# Nanobody mutations against a ribonuclease P protein

The target was the ribonuclease P protein component from Bdellovibrionales.

Target sequence: MESNAPFVLKRNSEFLELKKQGRRFWPTSWLLLNYRHRPEGSIRFGVTASRKVGSAVVRNKLKRWCREFFRDFAKSDRGYGVEINVIFKPIDRGFYKGLSHDEFLKALNRGIETLRKPVSPGRADPARDVSHAPDNSSGR

Starting nanobody, numbered sequentially along the chain: EVQLVESGGGLVQAGESLRLSCAASGSISGFNSMGWYRQPPGKQREGVAAIYRNGVLAYAESVKGRFAISKANAKNTVYLQMNSLRPEDTAVYYCKVYLGDSTYWGQGTQVTVSS

This is the structural model for those sequences.
């Protein structure tokens, strides 16, 4: 039975594995999604916001916005399995302090809608190309 | 109400292939997700492969490149092609379909891989 509540990624090894195995997509110049689909039908997410993104208050606000977003996403797409690291790129310290919730939602929604689209048989996914090594010997 | 019946399991040697089938008693065309889980001896059930409504496929890292999930809507059947089998792939394999707000499981089929 899949959980309705999304799981929060916390361990460094989980983020490193996602970085190595996942795909990347930039819905905006300041937001990067690093993600992979999982066979377990649950949402797992993490948030990367370095000290260059802003104060602890600003970073905690962004983390709260992500938790609320993925809670809603899990309700609307029950049984959908994905791991996502939401990465806020450093811009300047004032940028995220001034970021509205609506601007955040628009960007994250754009990212989620794009990662939900299937790859057409005749078109390559540029983010997948970056995330896939051509050499399979390291995987076994 | 949907019933799922797995078949195609058995005993094989390492390096060989098997194809599992999961036949559904009703239409699965409106599914949210379909997939395969496995329960190795003495371990908890773990996800192996899934197909989501949007056509996206997902695999456990341990099976990527070796296993392939597919479906045939006209036959209401989900498949798992398992190549280059290893002793670590030994498990009871379960089909799962999430349709509407309900999850359906098959009874399981044993796959045993000897060295």
């Amino acid at each position: 039975m899949e959980s309705n509540a999304p799981f929060v990624l916390k361990r460094n090894s989980e983020f490193l594995e996602l970085k190595k195995q996942g795909r990347r997509f930039w819905p905006t110049s300041w937001l990067l999604l690093n993600y992979r689909h999982r066979p377990e039908g649950s949402i797992r997410f993490g948030v990367t916001a370095s000290r260059k993104v802003g104060s602890a208050v600003v970073r905690n606000k962004l983390k709260r916005w992500c938790r609320e977003f993925f809670r809603d996403f899990a309700k609307s797409d029950r049984g959908y399995g994905v791991e996502i690291n939401v990465i806020f790129k450093p811009i300047d310290r004032g940028f995220y302090k001034g970021l509205s919730h609506d601007e955040f939602l628009k960007a994250l929604n754009r990212g989620i809608e794009t990662l939900r689209k299937p790859v057409s048989p005749g078109r390559a996914d540029p983010a997948r190309d970056v995330s896939h090594a051509p050499d399979n010997s390291s995987g076994r | 109400e949907v019933q799922l019946v797995e078949s195609g399991g058995g005993l094989v040697q390492a390096g060989e292939s098997l194809r599992l089938s999961c036949a559904a008693s009703g239409s699965i065309s409106g599914f949210n997700s379909m997939g395969w889980y496995r329960q190795p001896p003495g371990k908890q059930r773990e996800g192996v492969a899934a197909i989501y409504r949007n056509g996206v496929l997902a695999y456990a890292e341990s099976v990527k490149g070796r296993f392939a999930i597919s479906k045939a809507n006209a036959k209401n059947t989900v498949y798992l092609q398992m190549n280059s089998l290893r002793p670590e792939d030994t498990a009871v394999y379960y089909c799962k379909v999430y349709l509407g707000d309900s999850t359906y499981w098959g009874q399981g089929t044993q796959v045993t891989v000897s060295s």

None of these binders was made or assayed, so every structure and binding effect is a prediction.

## 1. Y59R

The Y59R variant showed essentially unchanged predicted binding. Tyr59, in the binder's CDR2, had grazed target Arg38 and Pro39, and arginine grazed only Pro39. There was probably little to lose at so marginal a contact. The starting design remained the incumbent.

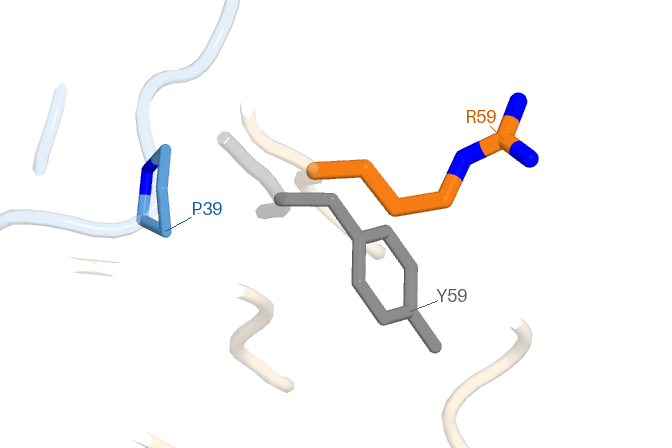
Y59R beside target Pro39, with the old side chain in gray, the new one in orange and the target in blue. The close-ups each come from a single predicted structure, whose polar contacts are dashed; the text follows the consensus of the predictions, so the two can differ.

## 2. N54V and V56N

For N54V with V56N, both in CDR2, binding was expected to fall. Binder Asn54 had hydrogen-bonded to the backbone of target Arg116, whereas valine, lacking a polar side chain, only rested against that residue. Asn56 kept Val56's contact with target His37, and the pose shifted. The lost bond may have mattered, but neither mutation was isolated. Both were dropped.

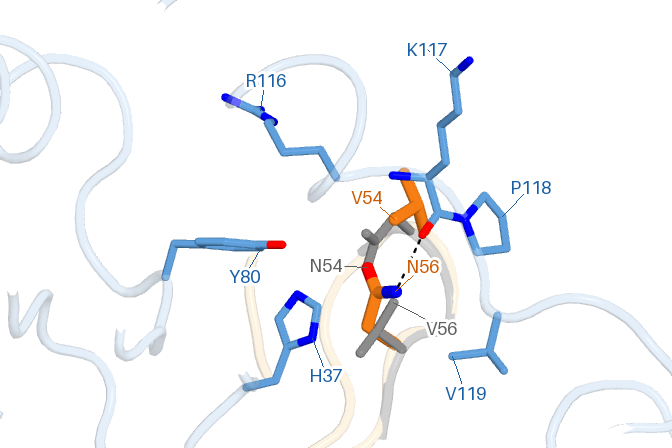
N54V and V56N near target His37, Tyr80 and Arg116, with the old binder superposed on the new pose.

## 3. S33D and Y59F

Applied together, S33D and Y59F were predicted to be roughly neutral for binding. In CDR1, Ser33 had brushed target Gly79; aspartate formed a salt bridge with target Arg116 but sat near the like-charged Asp77. Binder Phe59 stayed peripheral. As the pose shifted, binder Tyr37 gained a hydrogen bond to the target's Gly41 backbone, while binder Glu61 left target Gln21 and binder Lys96 lost its salt bridge to target Glu2. Gains and losses may have cancelled, and the incumbent stood.

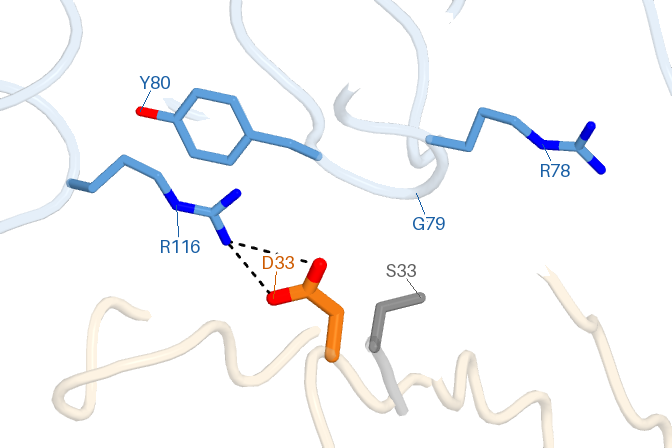
S33D with target Arg78, Gly79, Tyr80 and Arg116.

## 4. D101W

Computed against the incumbent, D101W was strongly negative for binding. Asp101 in CDR3 had formed a salt bridge with target Arg78, and the candidate could not be placed reliably on the target. Exchanging a complementary charge for a bulky neutral ring was a plausible cause. Asp101 was retained.

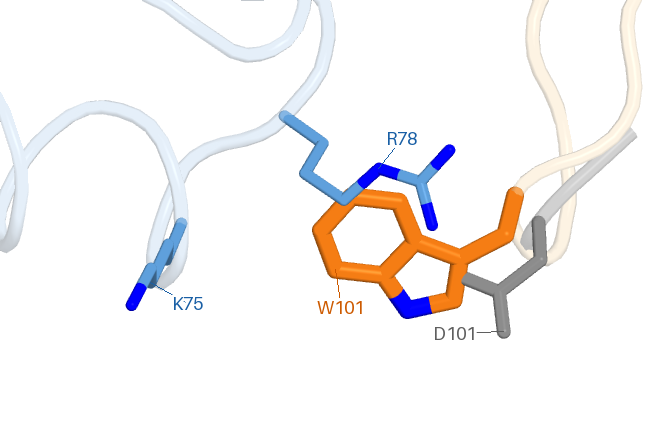
D101W near target Lys75 and Arg78, with the variant superposed on the earlier pose.

## 5. N54D

With N54D, the modelled association seemed to deteriorate. Binder Asn54 had lain against target Arg116 and hydrogen-bonded to its backbone; Asp54 instead paired with target Lys89 in a different pose. Aspartate is shaped like asparagine but is negative and lacks its hydrogen-bond donor, which may have made the original site less suitable. The mutation was discarded.

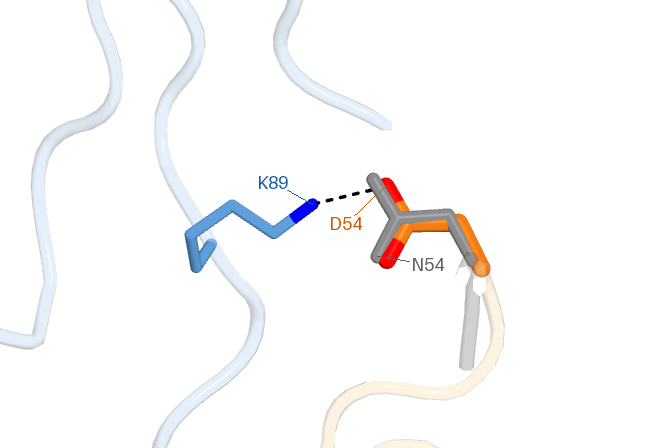
N54D and target Lys89, with the old binder superposed on the new pose.

## 6. N54R

N54R was flagged for a predicted affinity gain and became the incumbent. Binder Arg54 still lay against target Arg116, but it gave up asparagine's backbone hydrogen bond and brought two positive charges together. Arginines can stack despite their charge, yet these contacts did not explain the gain.

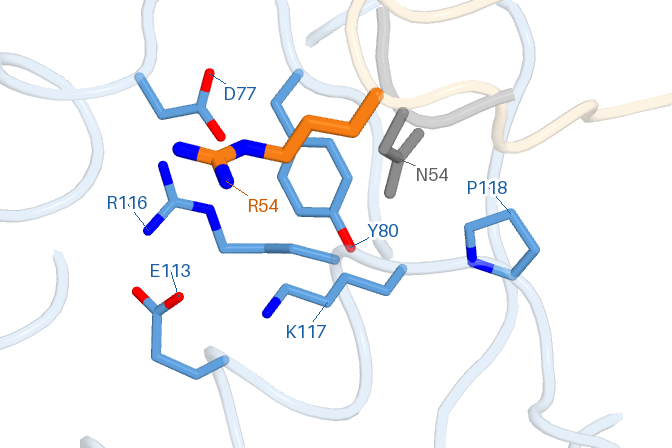
N54R among target Asp77, Tyr80, Glu113 and Arg116.

## 7. G55F and A58E

The variant with G55F and A58E showed far poorer predicted binding. In CDR2, Gly55 had skimmed target Pro118, while Ala58 had nestled against target His37, Arg38 and Pro39. No dependable pose emerged. Either larger side chain could have crowded the interface, and losing glycine could have strained the loop. Neither mutation was kept.

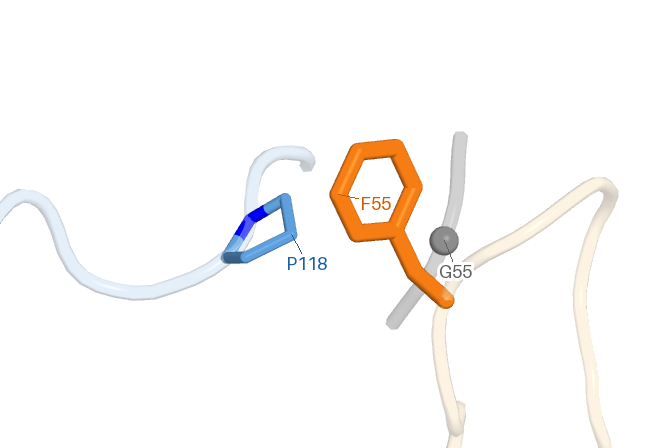
G55F beside target Pro118, with the variant superposed on the earlier pose.

## 8. S33R

For S33R, binding was expected to fall sharply. Where binder Ser33 had scarcely reached target Gly79, arginine contacted Gly41 and Gly79 and hydrogen-bonded to the Pro39 backbone. However, CDR3 lost both the Tyr98 hydrogen bond and the Asp101 salt bridge to target Arg78. Those losses apparently outweighed the local gains, and the incumbent stayed.

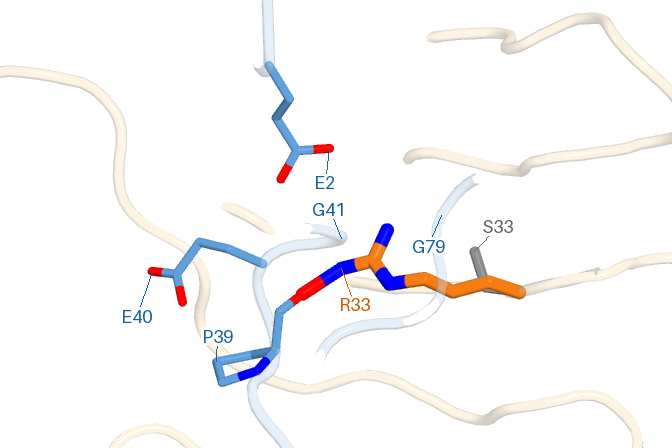
S33R near target Glu2, Pro39, Gly41 and Gly79, with the old binder superposed on the new pose.

## 9. L57N

Applied to this binder, L57N was predicted to be about neutral for binding. Leucine and asparagine at this CDR2 position each made only glancing contact with target His37, which probably explained why polarity mattered little. Leu57 remained.

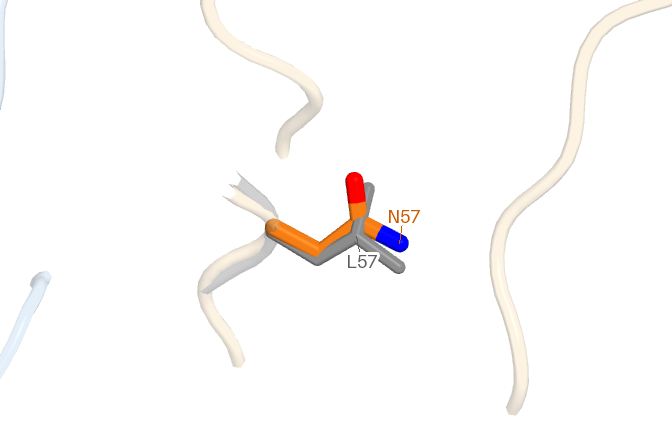
L57N, with no target residue close enough to be drawn.

## 10. Y52F

Computed against the incumbent, Y52F was positive for binding and was carried forward. Tyr52 in CDR2 had hydrogen-bonded to the backbone of target Arg38, Gly41 and Gly81. Phenylalanine lost those bonds, kept its packing against target Gly79, Tyr80 and Gly81, and traded Gly41 for His37. Binder Ser33 also settled against target Gly79. Burying a hydroxyl costs it contact with water, and its bonds here may not have repaid that cost.

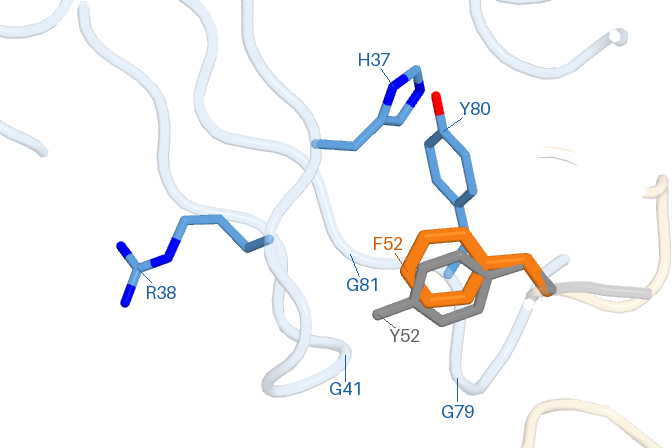
Y52F near target His37, Gly79, Tyr80 and Gly81, with the old binder superposed on the new pose.

## 11. S33R and Y98F

With S33R and Y98F, the modelled association seemed to improve, and this candidate became the incumbent. Binder Ser33 had simply rested against target Gly79. Arg33 added a hydrogen bond to that residue's backbone, contact with target Gly41 and a salt bridge to target Glu2. In CDR3, Phe98 kept tyrosine's packing against target Arg78 and Gly79 and also reached Glu2. Framework Tyr37 gained packing and a backbone hydrogen bond at target Pro39.

S33R alone had been strongly unfavorable when binder positions 52 and 98 were tyrosines. Its effect may therefore have depended on its surroundings, although Y98F was never isolated and the credit could not be divided.

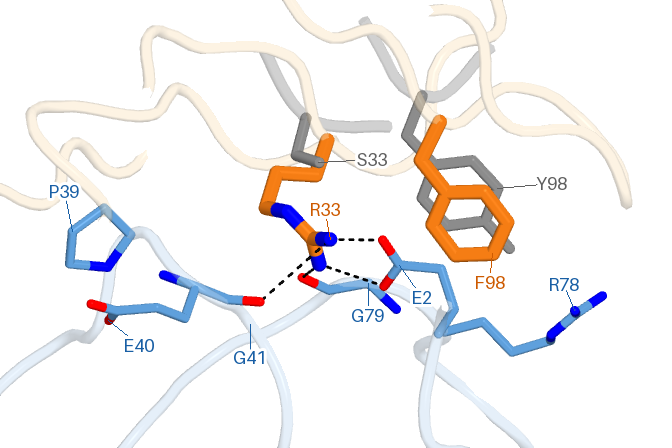
S33R and Y98F with target Glu2, Pro39, Gly41, Arg78 and Gly79.

## 12. F52I

F52I was flagged for a large predicted affinity loss. Isoleucine kept contact with target His37 and Tyr80 but lost Gly79 and Gly81. In the shifted pose, binder Arg33 exchanged its Glu2 salt bridge and Gly79 packing for hydrogen bonds to the target's Arg38 and Pro39 backbone, and binder Tyr37 lost its bond to Pro39. A flat ring probably fitted the glycine-rich surface better than a branched side chain. Phe52 stayed.

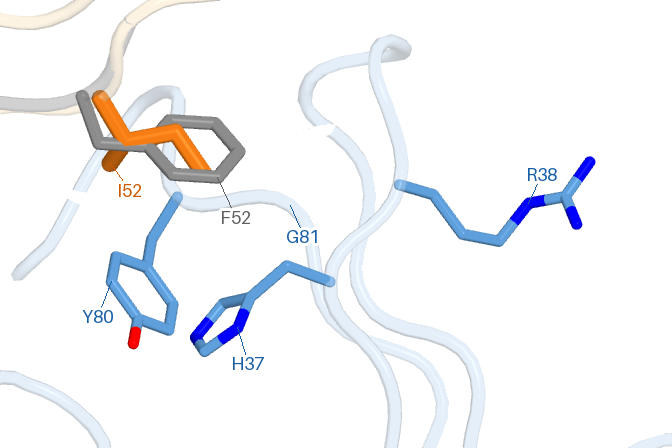
F52I near target His37, Arg38, Tyr80 and Gly81, with the old binder superposed on the new pose.

## 13. A58G and F98H

The variant with A58G and F98H showed much poorer predicted binding. Without alanine's methyl group, binder Gly58 only brushed target His37 and Pro39. Binder His98 kept target Arg78 but lost Glu2 and Gly79. The binder also lost Arg33's salt bridge and Tyr37's hold on target Pro39. Both mutations thinned the packing, so either could have been responsible, and both were dropped.

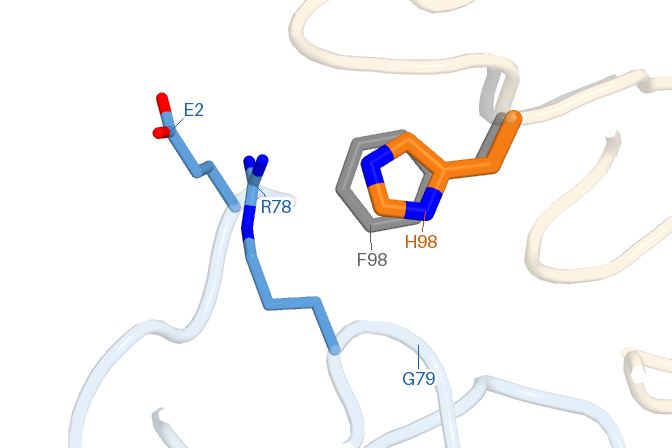
F98H with target Glu2, Arg78 and Gly79.

## 14. F52Y and V56W

For F52Y with V56W, binding was expected to fall steeply. Binder Phe52 had covered target His37 and Gly79 through Gly81, while binder Val56 had fitted against target His37 and Arg116 through Pro118. The candidate had no trustworthy pose and was set aside. Because earlier designs had accommodated Tyr52, tryptophan's bulk was a reasonable suspect, though it was not tried alone.

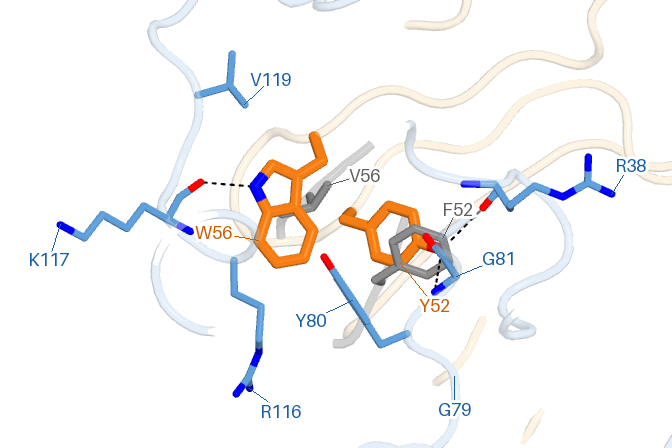
F52Y and V56W near target Arg38, Tyr80, Arg116 and Lys117.

## 15. A58M

Applied to the incumbent, A58M was predicted to be highly detrimental to binding. Binder Ala58 had fitted against target His37, Arg38 and Pro39, and with methionine the complex could not be modelled with confidence. The site probably lacked room for a long side chain, even a hydrophobic one. Alanine was kept.

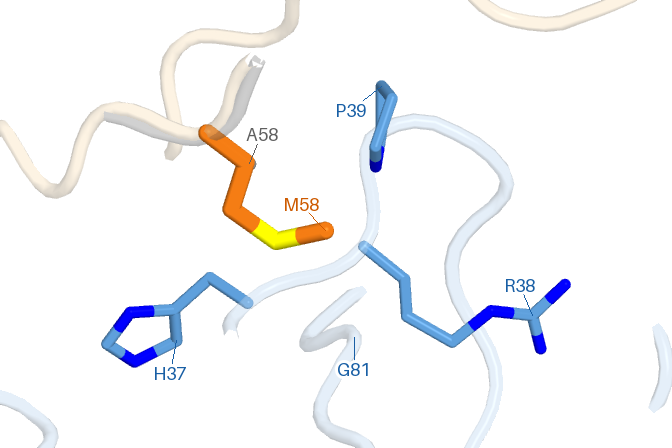
A58M near target His37, Arg38 and Pro39, with the variant superposed on the earlier pose.

## 16. Y59F

Computed against the incumbent, Y59F was essentially flat for binding. By this stage binder Tyr59 lay against target Val130 and Ser131 and hydrogen-bonded to the Val130 backbone. Phenylalanine, in a shifted pose, merely skimmed target His37 and Pro39. The tyrosine's contacts apparently contributed little, and the incumbent was unchanged.

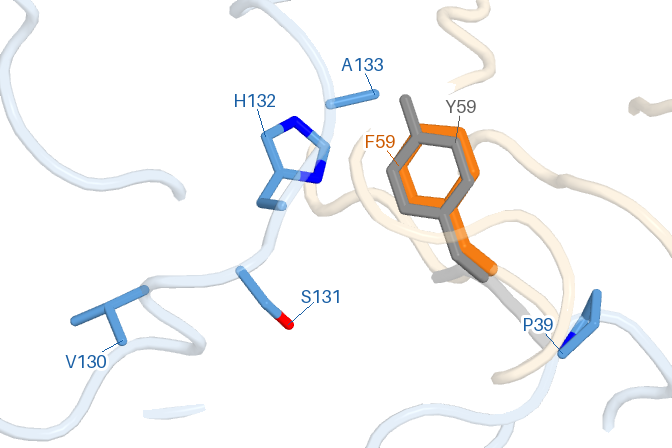
Y59F with target Pro39, Val130, Ser131 and His132.

## 17. L57D

With L57D, the modelled association seemed to hold. Binder Leu57 had leaned on target His132, whereas aspartate lightly touched target His37. Binder Tyr37 also lost its packing and hydrogen bond at target Pro39, suggesting that these contacts were dispensable. The mutation was not adopted.

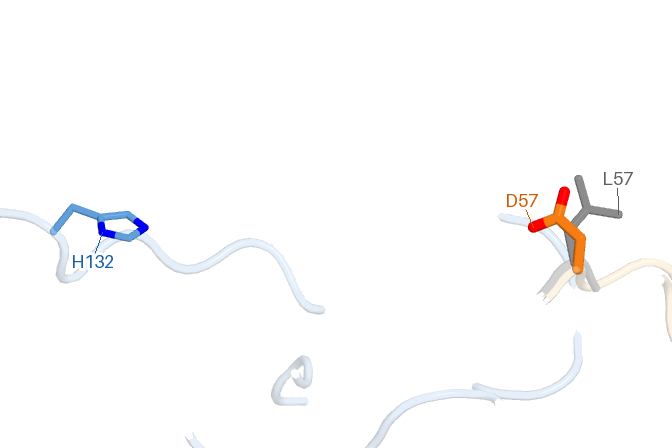
L57D beside target His132.

## 18. R54N and G55L

R54N with G55L was flagged for a large predicted affinity loss. In the incumbent, Arg54 lay against target Arg116 and formed a salt bridge with target Glu113, while binder Gly55 grazed target Pro118. The candidate could not be positioned reliably and was rejected. Losing the charge pair may have hurt, but Asn54 had supported a pose before, so suspicion also fell on replacing the flexible glycine.

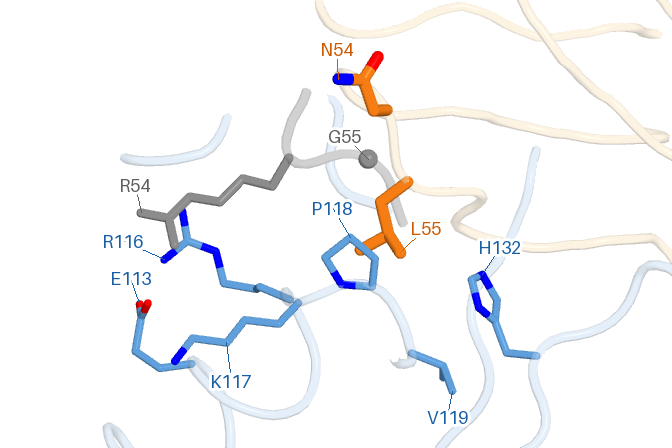
R54N and G55L near target Glu113, Arg116 and Pro118, with the variant superposed on the earlier pose.

## The final design and what the target favored

Candidate 11 was the best overall. It carried S33R, Y52F, N54R and Y98F, had a confidently modelled interface and was predicted to bind far better than the starting design.

Final sequence: EVQLVESGGGLVQAGESLRLSCAASGSISGFNRMGWYRQPPGKQREGVAAIFRRGVLAYAESVKGRFAISKANAKNTVYLQMNSLRPEDTAVYYCKVFLGDSTYWGQGTQVTVSS

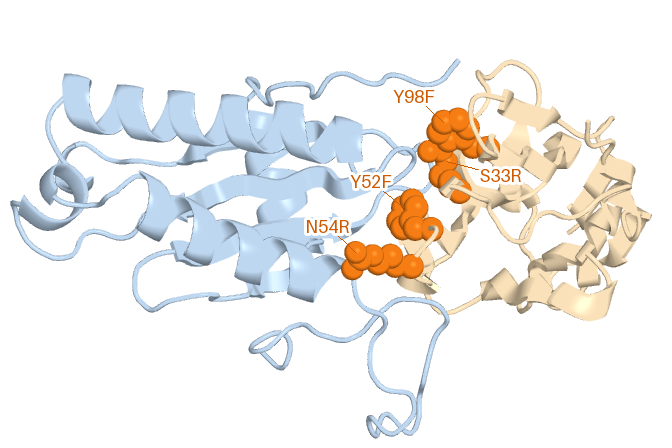
The final complex, with the target in pale blue, the binder in pale orange and side chains that differ from the start as orange spheres.

The predictions favored close packing by CDR2: phenylalanine at binder position 52 against target His37 and Gly79 through Gly81, and a small alanine at 58 against target His37 through Pro39. Arginine was the best residue tried at 54, where it ultimately paired with target Glu113. Binder Gly55 and Val56 looked worth preserving, although each was changed only alongside another mutation.

Around target Glu2, Arg78 and Gly79, the predictions favored binder Arg33 and Phe98 together, in a design already carrying Phe52. Charges there were complementary, with binder Arg33 and Lys96 meeting Glu2 and binder Asp101 meeting Arg78. Binder positions 57 and 59 tolerated the replacements tried without offering a gain.

The predictions argued against a long side chain at 58, isoleucine at 52, aspartate at 54, and changes that cost the binder its salt bridge to target Arg78.